Scientist: The target is protease synthase and sporulation negative regulatory protein PAI 1, from Actinomycetaceae.

Target sequence: MEIRPAQLTDAPALVVLSRETFTETFGAGYPPQDLAAFLETAYTVADYSQQINDPSSGVWVLADGDDLCGYVTAGRCKLPSKLVQPEDGEIKRLYLLQKYQRRGWGTKLFETALNWLIDTNHPVLWLGVWSENFDAQKLYQRYGFDYADEYQFQVGESRDREFIYRRIVA

Starting minibinder: MKEMVKSLLKYSYKREDNPKYKQGFKELLEREKILSEEELKERIQQFMKEEEEKGLKMEPTVAQFIEVIKEIIQ

Predicted complex (target, then binder):
């Protein structure tokens, strides 16, 4: 198993993986119709293809041969906080299939994106995290991220409290 | 088109536990090697038609494959 940059040919599998990991992580918390409506539009081959080709974006996968087991994405921050500046970076998505969790791969994926954002000169780093995802919040706090803001994340008719965490690099 | 179809088929084959559908993905992979891009598109469209005729009996893994492959082949 290895962590590597995603390639264009990974984009369709990334869509499937994204839907699977989101469903494993959050699916029980939403009415089935809200989840289905969200998944129809949240992940597309075109969007992943664009991110993979964009040098200002980073997409990495945890791969086991032809299988994809997890992923992380990063780029320019687009979180809805007035504190965000144009030069700021964001870790946008970080997911593992449940059977690969608790083996250190989540931390390795996180560090890959984090180090890339630092190495590409983002003075402030951002991420969003569900208010009830306590394990992820503990991880982010260990890496120097602190609560800075929040907003409501919409899945169909459902609205969840999303925390916005920030780390000042320089 | 053919490279993305090939990658999705490999991914789907590796993750499929139902022997019938696993064999189906393998057969599509074998055909990808010898079919033109247009012939492959037609074969996948026929596969989707056959699976959609099953309605609610369609396996979730096959339904997911169909949803994503539609984006690739139009």
């Amino acid at each position: 198993m290895e962590i590597r940059p995603a390639q264009l040919t990974d984009a369709p599998a990334l869509v499937v993986l994204s839907r699977e990991t989101f469903t494993e992580t959050f699916g029980a918390g939403y009415p089935p119709q809200d989840l289905a409506a969200f998944l129809e539009t949240a992940y597309t081959v075109a969007d992943y293809s664009q991110q993979i080709n964009d040098p200002s974006s980073g997409v990495w996968v945890l791969a086991d041969g032809d299988d994809l087991c997890g992923y992380v994405t990063a780029g320019r921050c687009k979180l809805p906080s007035k504190l965000v500046q144009p030069e700021d970076g964001e870790i946008k998505r970080l997911y593992l299939l449940q059977k690969y969790q608790r083996r250190g791969w989540g931390t390795k994926l996180f560090e890959t994106a984090l180090n890339w954002l630092i190495d590409t000169n983002h003075p402030v780093l951002w991420l969003g995290v569900w208010s009830e995802n306590f394990d992820a919040q503990k991880l982010y706090q260990r890496y120097g991220f602190d609560y800075a803001d929040e907003y409501q994340f919409q899945v169909g008719e459902s609205r969840d409290r999303e925390f916005i965490y920030r780390r000042i690099v320089a | 088109m053919k490279e993305m179809v090939k990658s999705l088929l490999k991914y789907s084959y590796k993750r499929e536990d139902n022997p019938k559908y696993k064999q189906g993905f393998k057969e599509l992979l074998e055909r990808e090697k010898i079919l033109s891009e247009e012939e492959l598109k037609e074969r996948i469209q026929q596969f989707m038609k056959e699976e959609e005729e099953k309605g609610l009996k369609m396996e979730p893994t096959v339904a997911q494959f169909i949803e994503v492959i539609k984006e690739i082949i139009q």

Every structure and binding effect we discuss is computed rather than measured.

What is the impact on binding strength of swapping the binder's I to V at position 72?

Colleague: Predicted binding strength increases. Either side chain, on helix 4, rests against target P12. Valine is a carbon shorter and may fit more comfortably there, though the contact is the same. This variant becomes the parent.

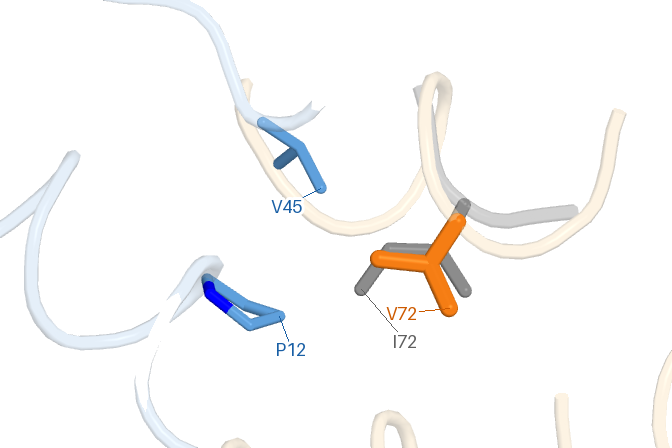
I to V at position 72 near target P12 and V45, with the old side chain gray, the new one orange and target residues blue. Here and below, any dashes link polar atoms that lie close in one sampled model; the text goes by what most predictions agree on, which may be fewer bonds.

Scientist: What do M to L at position 4 and Y to H at position 11 do to affinity?

Colleague: They greatly reduce predicted affinity, so the parent stays. On its helix 1, M4 touches target L8, P12 and V45, while Y11 lies against target A13, V16, D67 and L68. The variant has no reliable placement. Branched leucine or the smaller, more polar histidine may cover this largely nonpolar surface poorly.

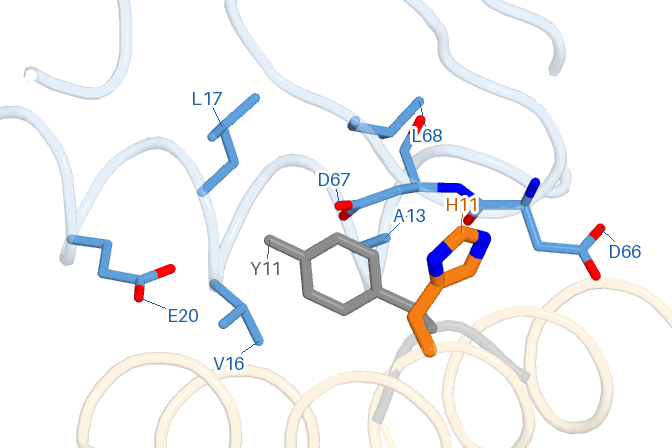
Y to H at position 11, overlaid on the parent's pose, near target A13, V16, D67 and L68.

Scientist: Summarise the binding consequence of L to A at position 8 with Y to T at position 11.

Colleague: Sharply reduced binding is predicted, and neither swap is kept. In the parent, binder L8 covers target P12 and A13, next to the patch under binder Y11. Both replacements are smaller and probably leave gaps, but the variant's position is too uncertain to tell.

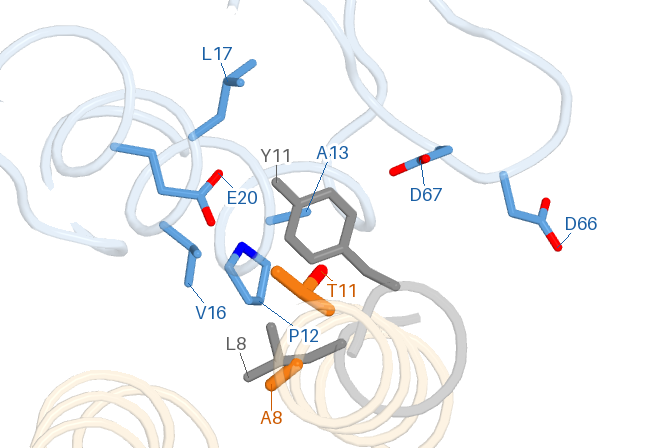
L to A at position 8 and Y to T at position 11, near target P12, A13 and V16.

Scientist: Identify the impact of Y to K at position 11 alone.

Colleague: Computed binding strength falls steeply, so tyrosine stays. Its contacts with target A13, V16, D67 and L68 give way to an unsettled binding arrangement. Although lysine could in principle pair with target D67, I infer that this position needs nonpolar bulk more than charge.

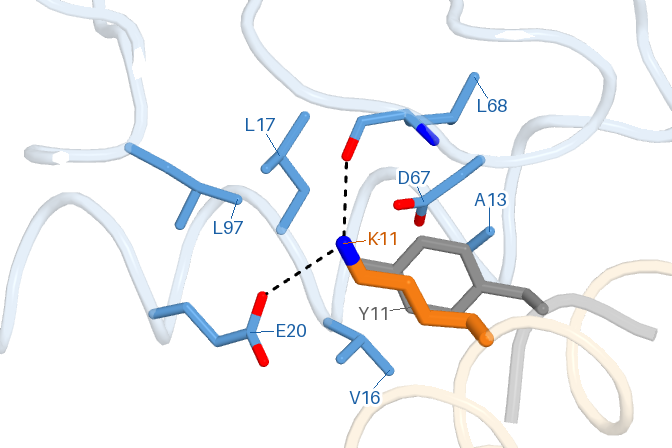
Y to K at position 11, near target A13, V16, E20, D67 and L68.

Scientist: What happens to affinity with L to V at position 8 and E to D at position 67?

Colleague: Modelled affinity drops, and the parent stands. Binder V8 still meets target P12 and A13. On helix 4, binder D67 keeps the salt bridge to target R19 but sits near target E40, which may repel it.

Helix 1 also trades contacts. Its E3 reaches target T9 as its S7 stops packing there, and its Y11 exchanges target L68 for L17. Binder K10 gains a salt bridge to target D66, while binder R15 loses its bridge to target D67. Either swap could be responsible.

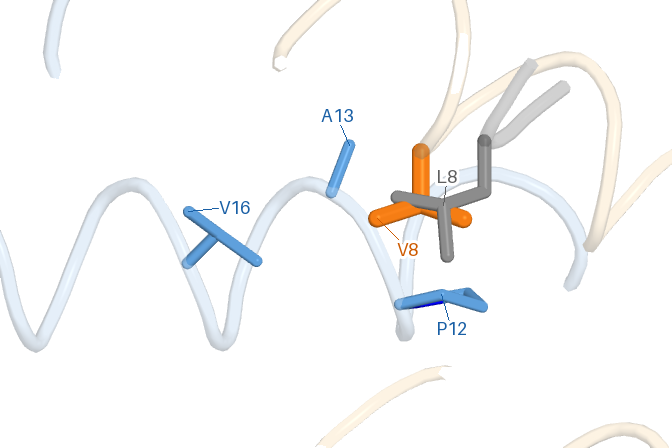
L to V at position 8, near target P12, A13 and V16.

Scientist: Sum up the effect of K to H at position 14 with V to Y at position 68.

Colleague: Much weaker predicted binding, so both are dropped. The parent's K14, on helix 1, hydrogen-bonds to the backbone of target D64 and touches target D67. Its V68, on helix 4, nestles among target P12, V15 and V16. The variant cannot be placed with confidence. Tyrosine may be too large for that spot, though losing the lysine could also matter.

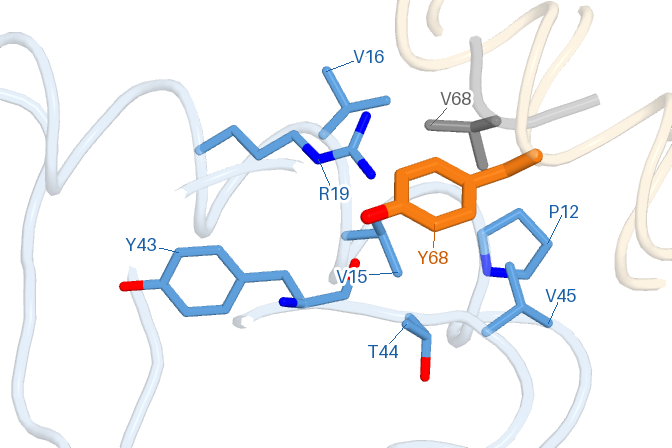
V to Y at position 68, overlaid on the parent's pose, near target P12, V15 and V16.

Scientist: How does E to K at position 3 affect binding strength?

Colleague: It decreases greatly in the prediction, and the swap is left behind. Binder E3, early in helix 1, only grazes target T9, yet the lysine variant has no dependable bound arrangement. The charge is reversed, but the contacts don't explain so large a loss.

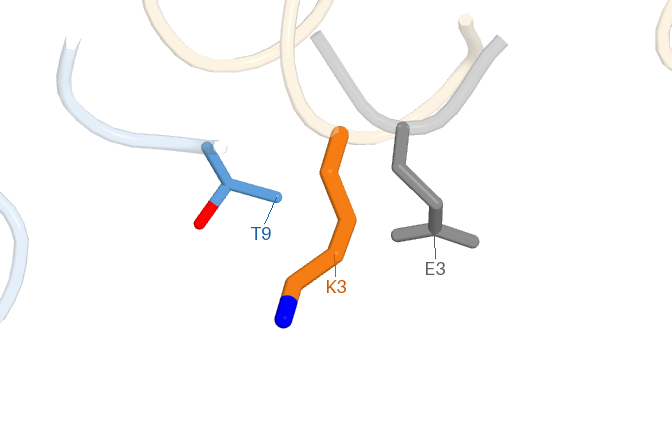
E to K at position 3, near target T9.

Scientist: What does Q to R at position 64 do to affinity?

Colleague: It raises predicted affinity, giving a new parent. Glutamine on helix 4 leans on target V16. Arginine keeps that contact and also lies against target E20, forming a salt bridge. Its long, positively charged side chain plausibly suits a nonpolar patch with an acidic edge.

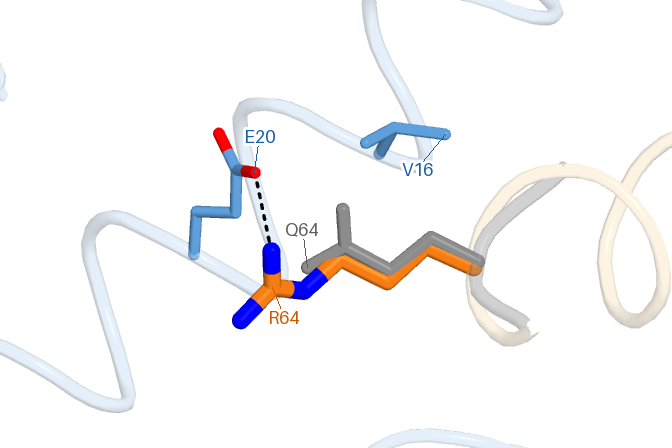
Q to R at position 64, near target V16 and E20.

Scientist: Summarise the consequence of combining R to E at position 31, M to I at position 48, R to Q at position 64 and E to S at position 67.

Colleague: Enhanced binding is predicted, and all four carry forward. Binder positions 31 and 48, on helices 2 and 3, have no lasting target contact before or after. Binder Q64 keeps target V16 but gives up target E20, and binder S67 replaces the salt bridge to target R19 with a hydrogen bond. Those bridges seem dispensable in this combination, but the contacts don't account for the gain.

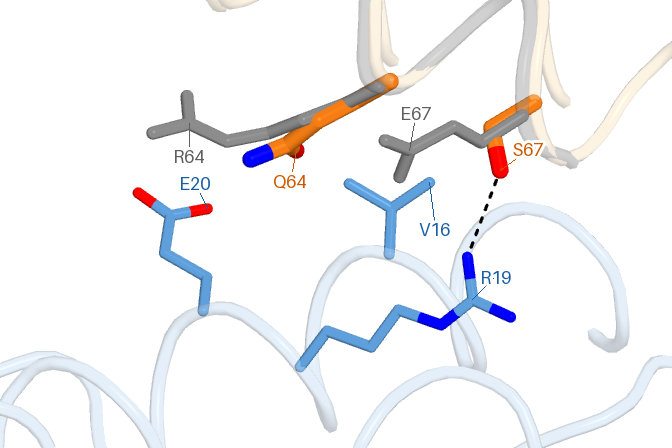
R to Q at position 64 and E to S at position 67, near target V16, R19 and E20.

Scientist: Identify the joint impact of S to E at position 7, V to S at position 68, E to I at position 71 and V to L at position 72.

Colleague: Expected binding strength decreases sharply, so the parent remains. Its S7 touches target T9, and its V68 and V72 both meet target P12. Its E71 lies against target T44 and V45 and hydrogen-bonds to the backbone of target V45 and A46. No trustworthy placement emerges for the variant. Isoleucine's side chain cannot make those bonds, and serine offers less nonpolar surface than valine, but the swaps' effects can't be separated.

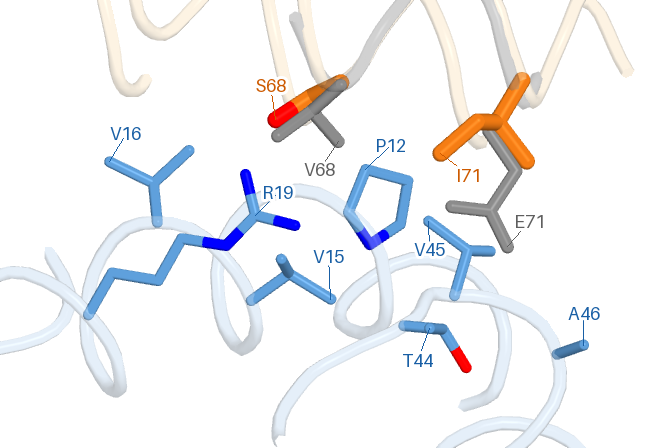
V to S at position 68 and E to I at position 71, overlaid on the parent's pose, near target P12, V16, V45 and A46.

Scientist: What do E to L at position 3 and R to K at position 15 do to affinity?

Colleague: They leave computed affinity about the same, and neither is adopted. Binder L3 settles against target T9, which glutamate only brushed. On helix 1, K15 keeps arginine's salt bridge to target E20 but loses the bridge to target D67 and the hydrogen bond to target L68's backbone. Binder Q64 gains a hydrogen bond to target R19. Gains and losses may cancel.

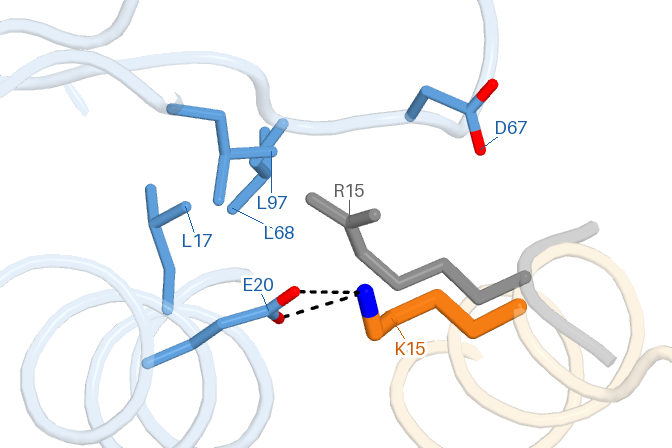
R to K at position 15, near target E20, D67 and L68.

Scientist: Give me the binding consequence of Y to I at position 11.

Colleague: Essentially unaltered predicted binding, so the parent keeps tyrosine. Isoleucine holds target A13 and V16 but not L68. Elsewhere, binder E3, R15 and Q64 add contacts with target T9, E20 and R19 respectively, while binder M4, V68 and E71 lose theirs with target V45, V16 and A46. Set beside the histidine, threonine and lysine variants, this suggests that hydrophobic bulk matters more here than an aromatic ring.

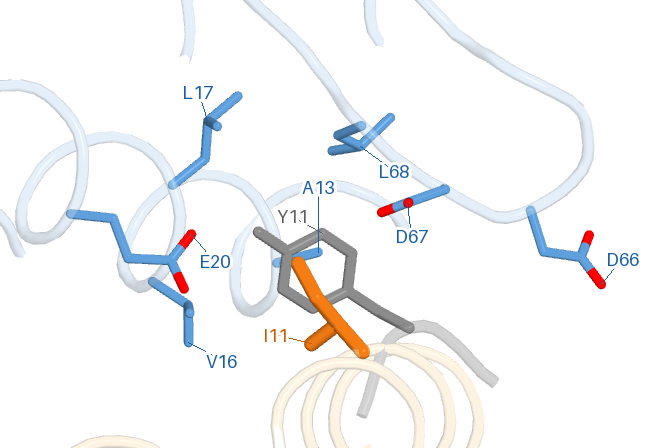
Y to I at position 11, near target A13, V16 and L68.

Scientist: What is the impact of E to A at position 3 with Q to S at position 64?

Colleague: Modelled binding strength increases, and this becomes the parent. Binder A3 skims target T9 as glutamate did, and binder S64 touches target V16 as glutamine did. Shorter side chains may lose less freedom on binding, but the contacts show no clear cause.

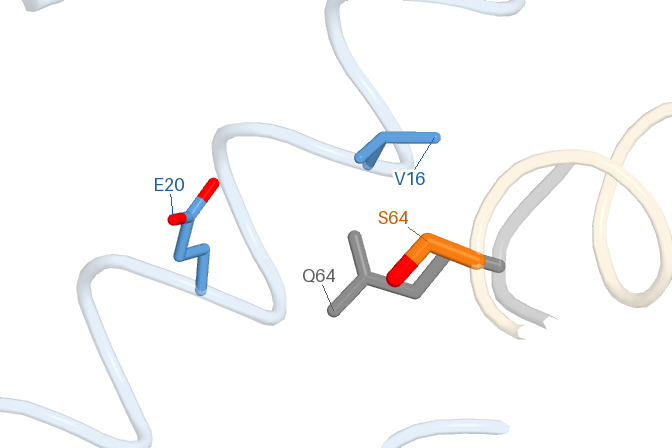
Q to S at position 64, near target V16 and E20.

Scientist: How does affinity respond to M to Q at position 4, K to R at position 10, E to K at position 31 and K to D at position 33?

Colleague: It is predicted to fall, so none is kept. Binder Q4 still touches target P12 and hydrogen-bonds to target L8's backbone, but lacks methionine's packing against target L8 and V45. Binder position 10 stays against target D66, and positions 31 and 33 on helix 2 still make no stable contact. Lost nonpolar packing is a plausible cause, though it isn't isolated.

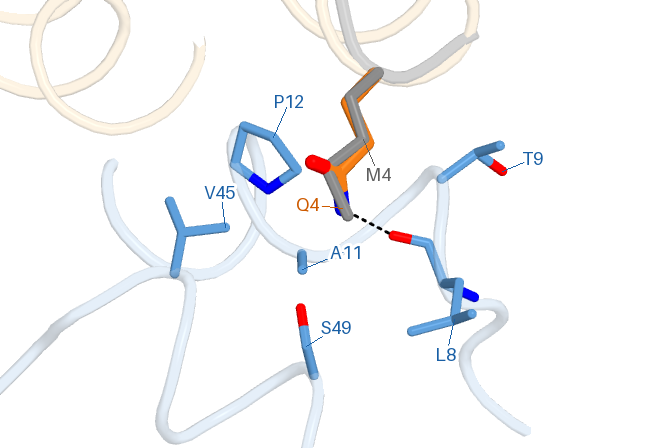
M to Q at position 4, near target L8, P12 and V45.

Scientist: Summarise the consequence of E to F at position 71.

Colleague: Greatly reduced binding in the prediction, so glutamate stays. It rests on target T44 and V45 and hydrogen-bonds to the backbone of target V45 and A46, whereas phenylalanine finds no persistent contact. Backbone NH groups are often exposed where a helix begins, so this site probably favors a carboxylate that can accept their hydrogen bonds.

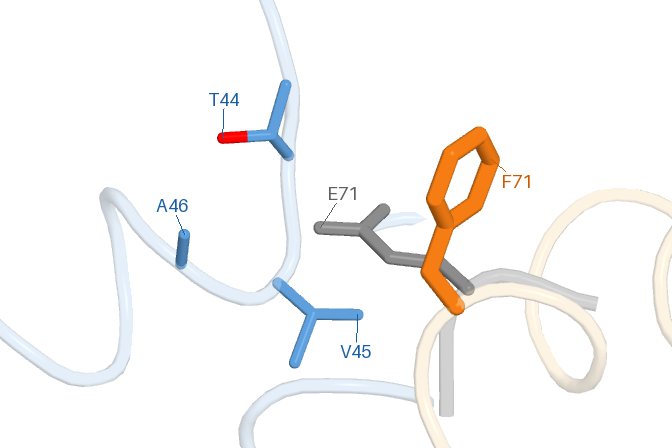
E to F at position 71, near target T44, V45 and A46.

Scientist: Identify the impact of K to R at position 10 with G to V at position 55.

Colleague: Predicted binding strength drops a long way, and the parent is unchanged. On helix 1, R10 keeps lysine's contact with target D66 and adds a salt bridge, so the contacts don't explain the loss. Binder position 55 lies in a loop, with no sustained target contact either way. Glycine allows backbone angles that valine resists, so the fold may be strained, but arginine isn't cleared.

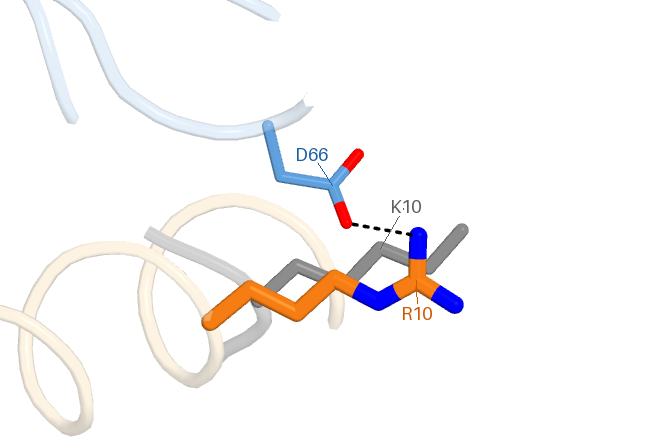
K to R at position 10, near target D66.

Scientist: What do A to H at position 3 and V to T at position 68 do to affinity?

Colleague: They lower expected affinity substantially, and neither is retained. Binder H3, like alanine, hardly reaches target T9. Binder T68 keeps valine's contacts with target P12, V15 and V16, while binder L8 loses target A13. Threonine resembles valine in shape, but burying its hydroxyl against nonpolar residues may be costly. Histidine could contribute too, given the lysine result at position 3.

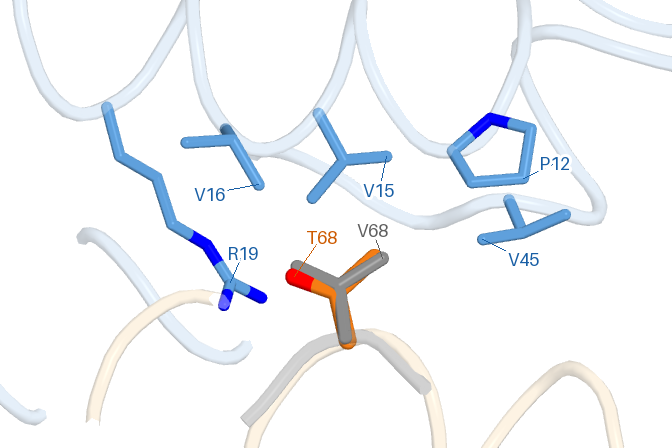
V to T at position 68, near target P12, V15 and V16.

Scientist: Which design comes out best overall?

Colleague: The current parent, which is predicted to bind far better than the start, with a confidently modelled interface. It carries E to A at position 3, R to E at position 31, M to I at position 48, Q to S at position 64, E to S at position 67 and I to V at position 72.

Final sequence: MKAMVKSLLKYSYKREDNPKYKQGFKELLEEEKILSEEELKERIQQFIKEEEEKGLKMEPTVASFISVIKEVIQ

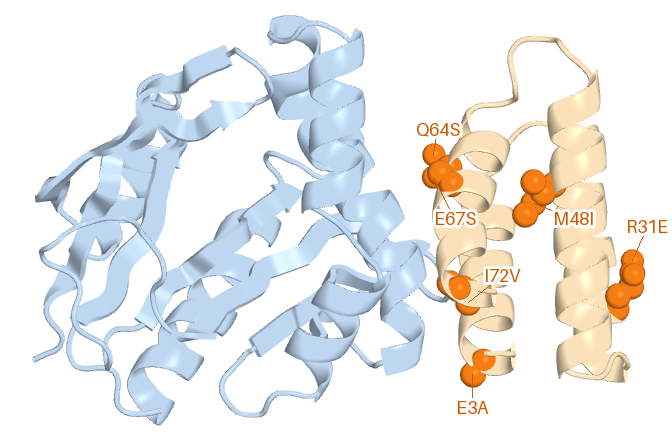
The final complex, with the target pale blue, the binder pale orange and side chains that differ from the start as orange spheres.

Scientist: What does this target want from a binder?

Colleague: The predictions favor nonpolar side chains on helices 1 and 4 covering target P12, A13, V15, V16 and V45. On the binder, that means M4, L8, tyrosine or isoleucine at 11, and compact valines at 68 and 72.

Around that core, they favor binder E71 for bonding to the backbone of target V45 and A46. The best design also has S7 against target T9, K10 and K14 against target D66 and D67, and R15 bridging to target E20 and D67. Small residues suffice at binder positions 3, 64 and 67, and an extra salt bridge is no guarantee of better predicted binding.

The clearest things to avoid are lysine at 3 or 11 and phenylalanine at 71. Combined swaps argue, less directly, against polar or bulky residues at 68, shrinking binder L8, and replacing binder M4 or the loop's G55.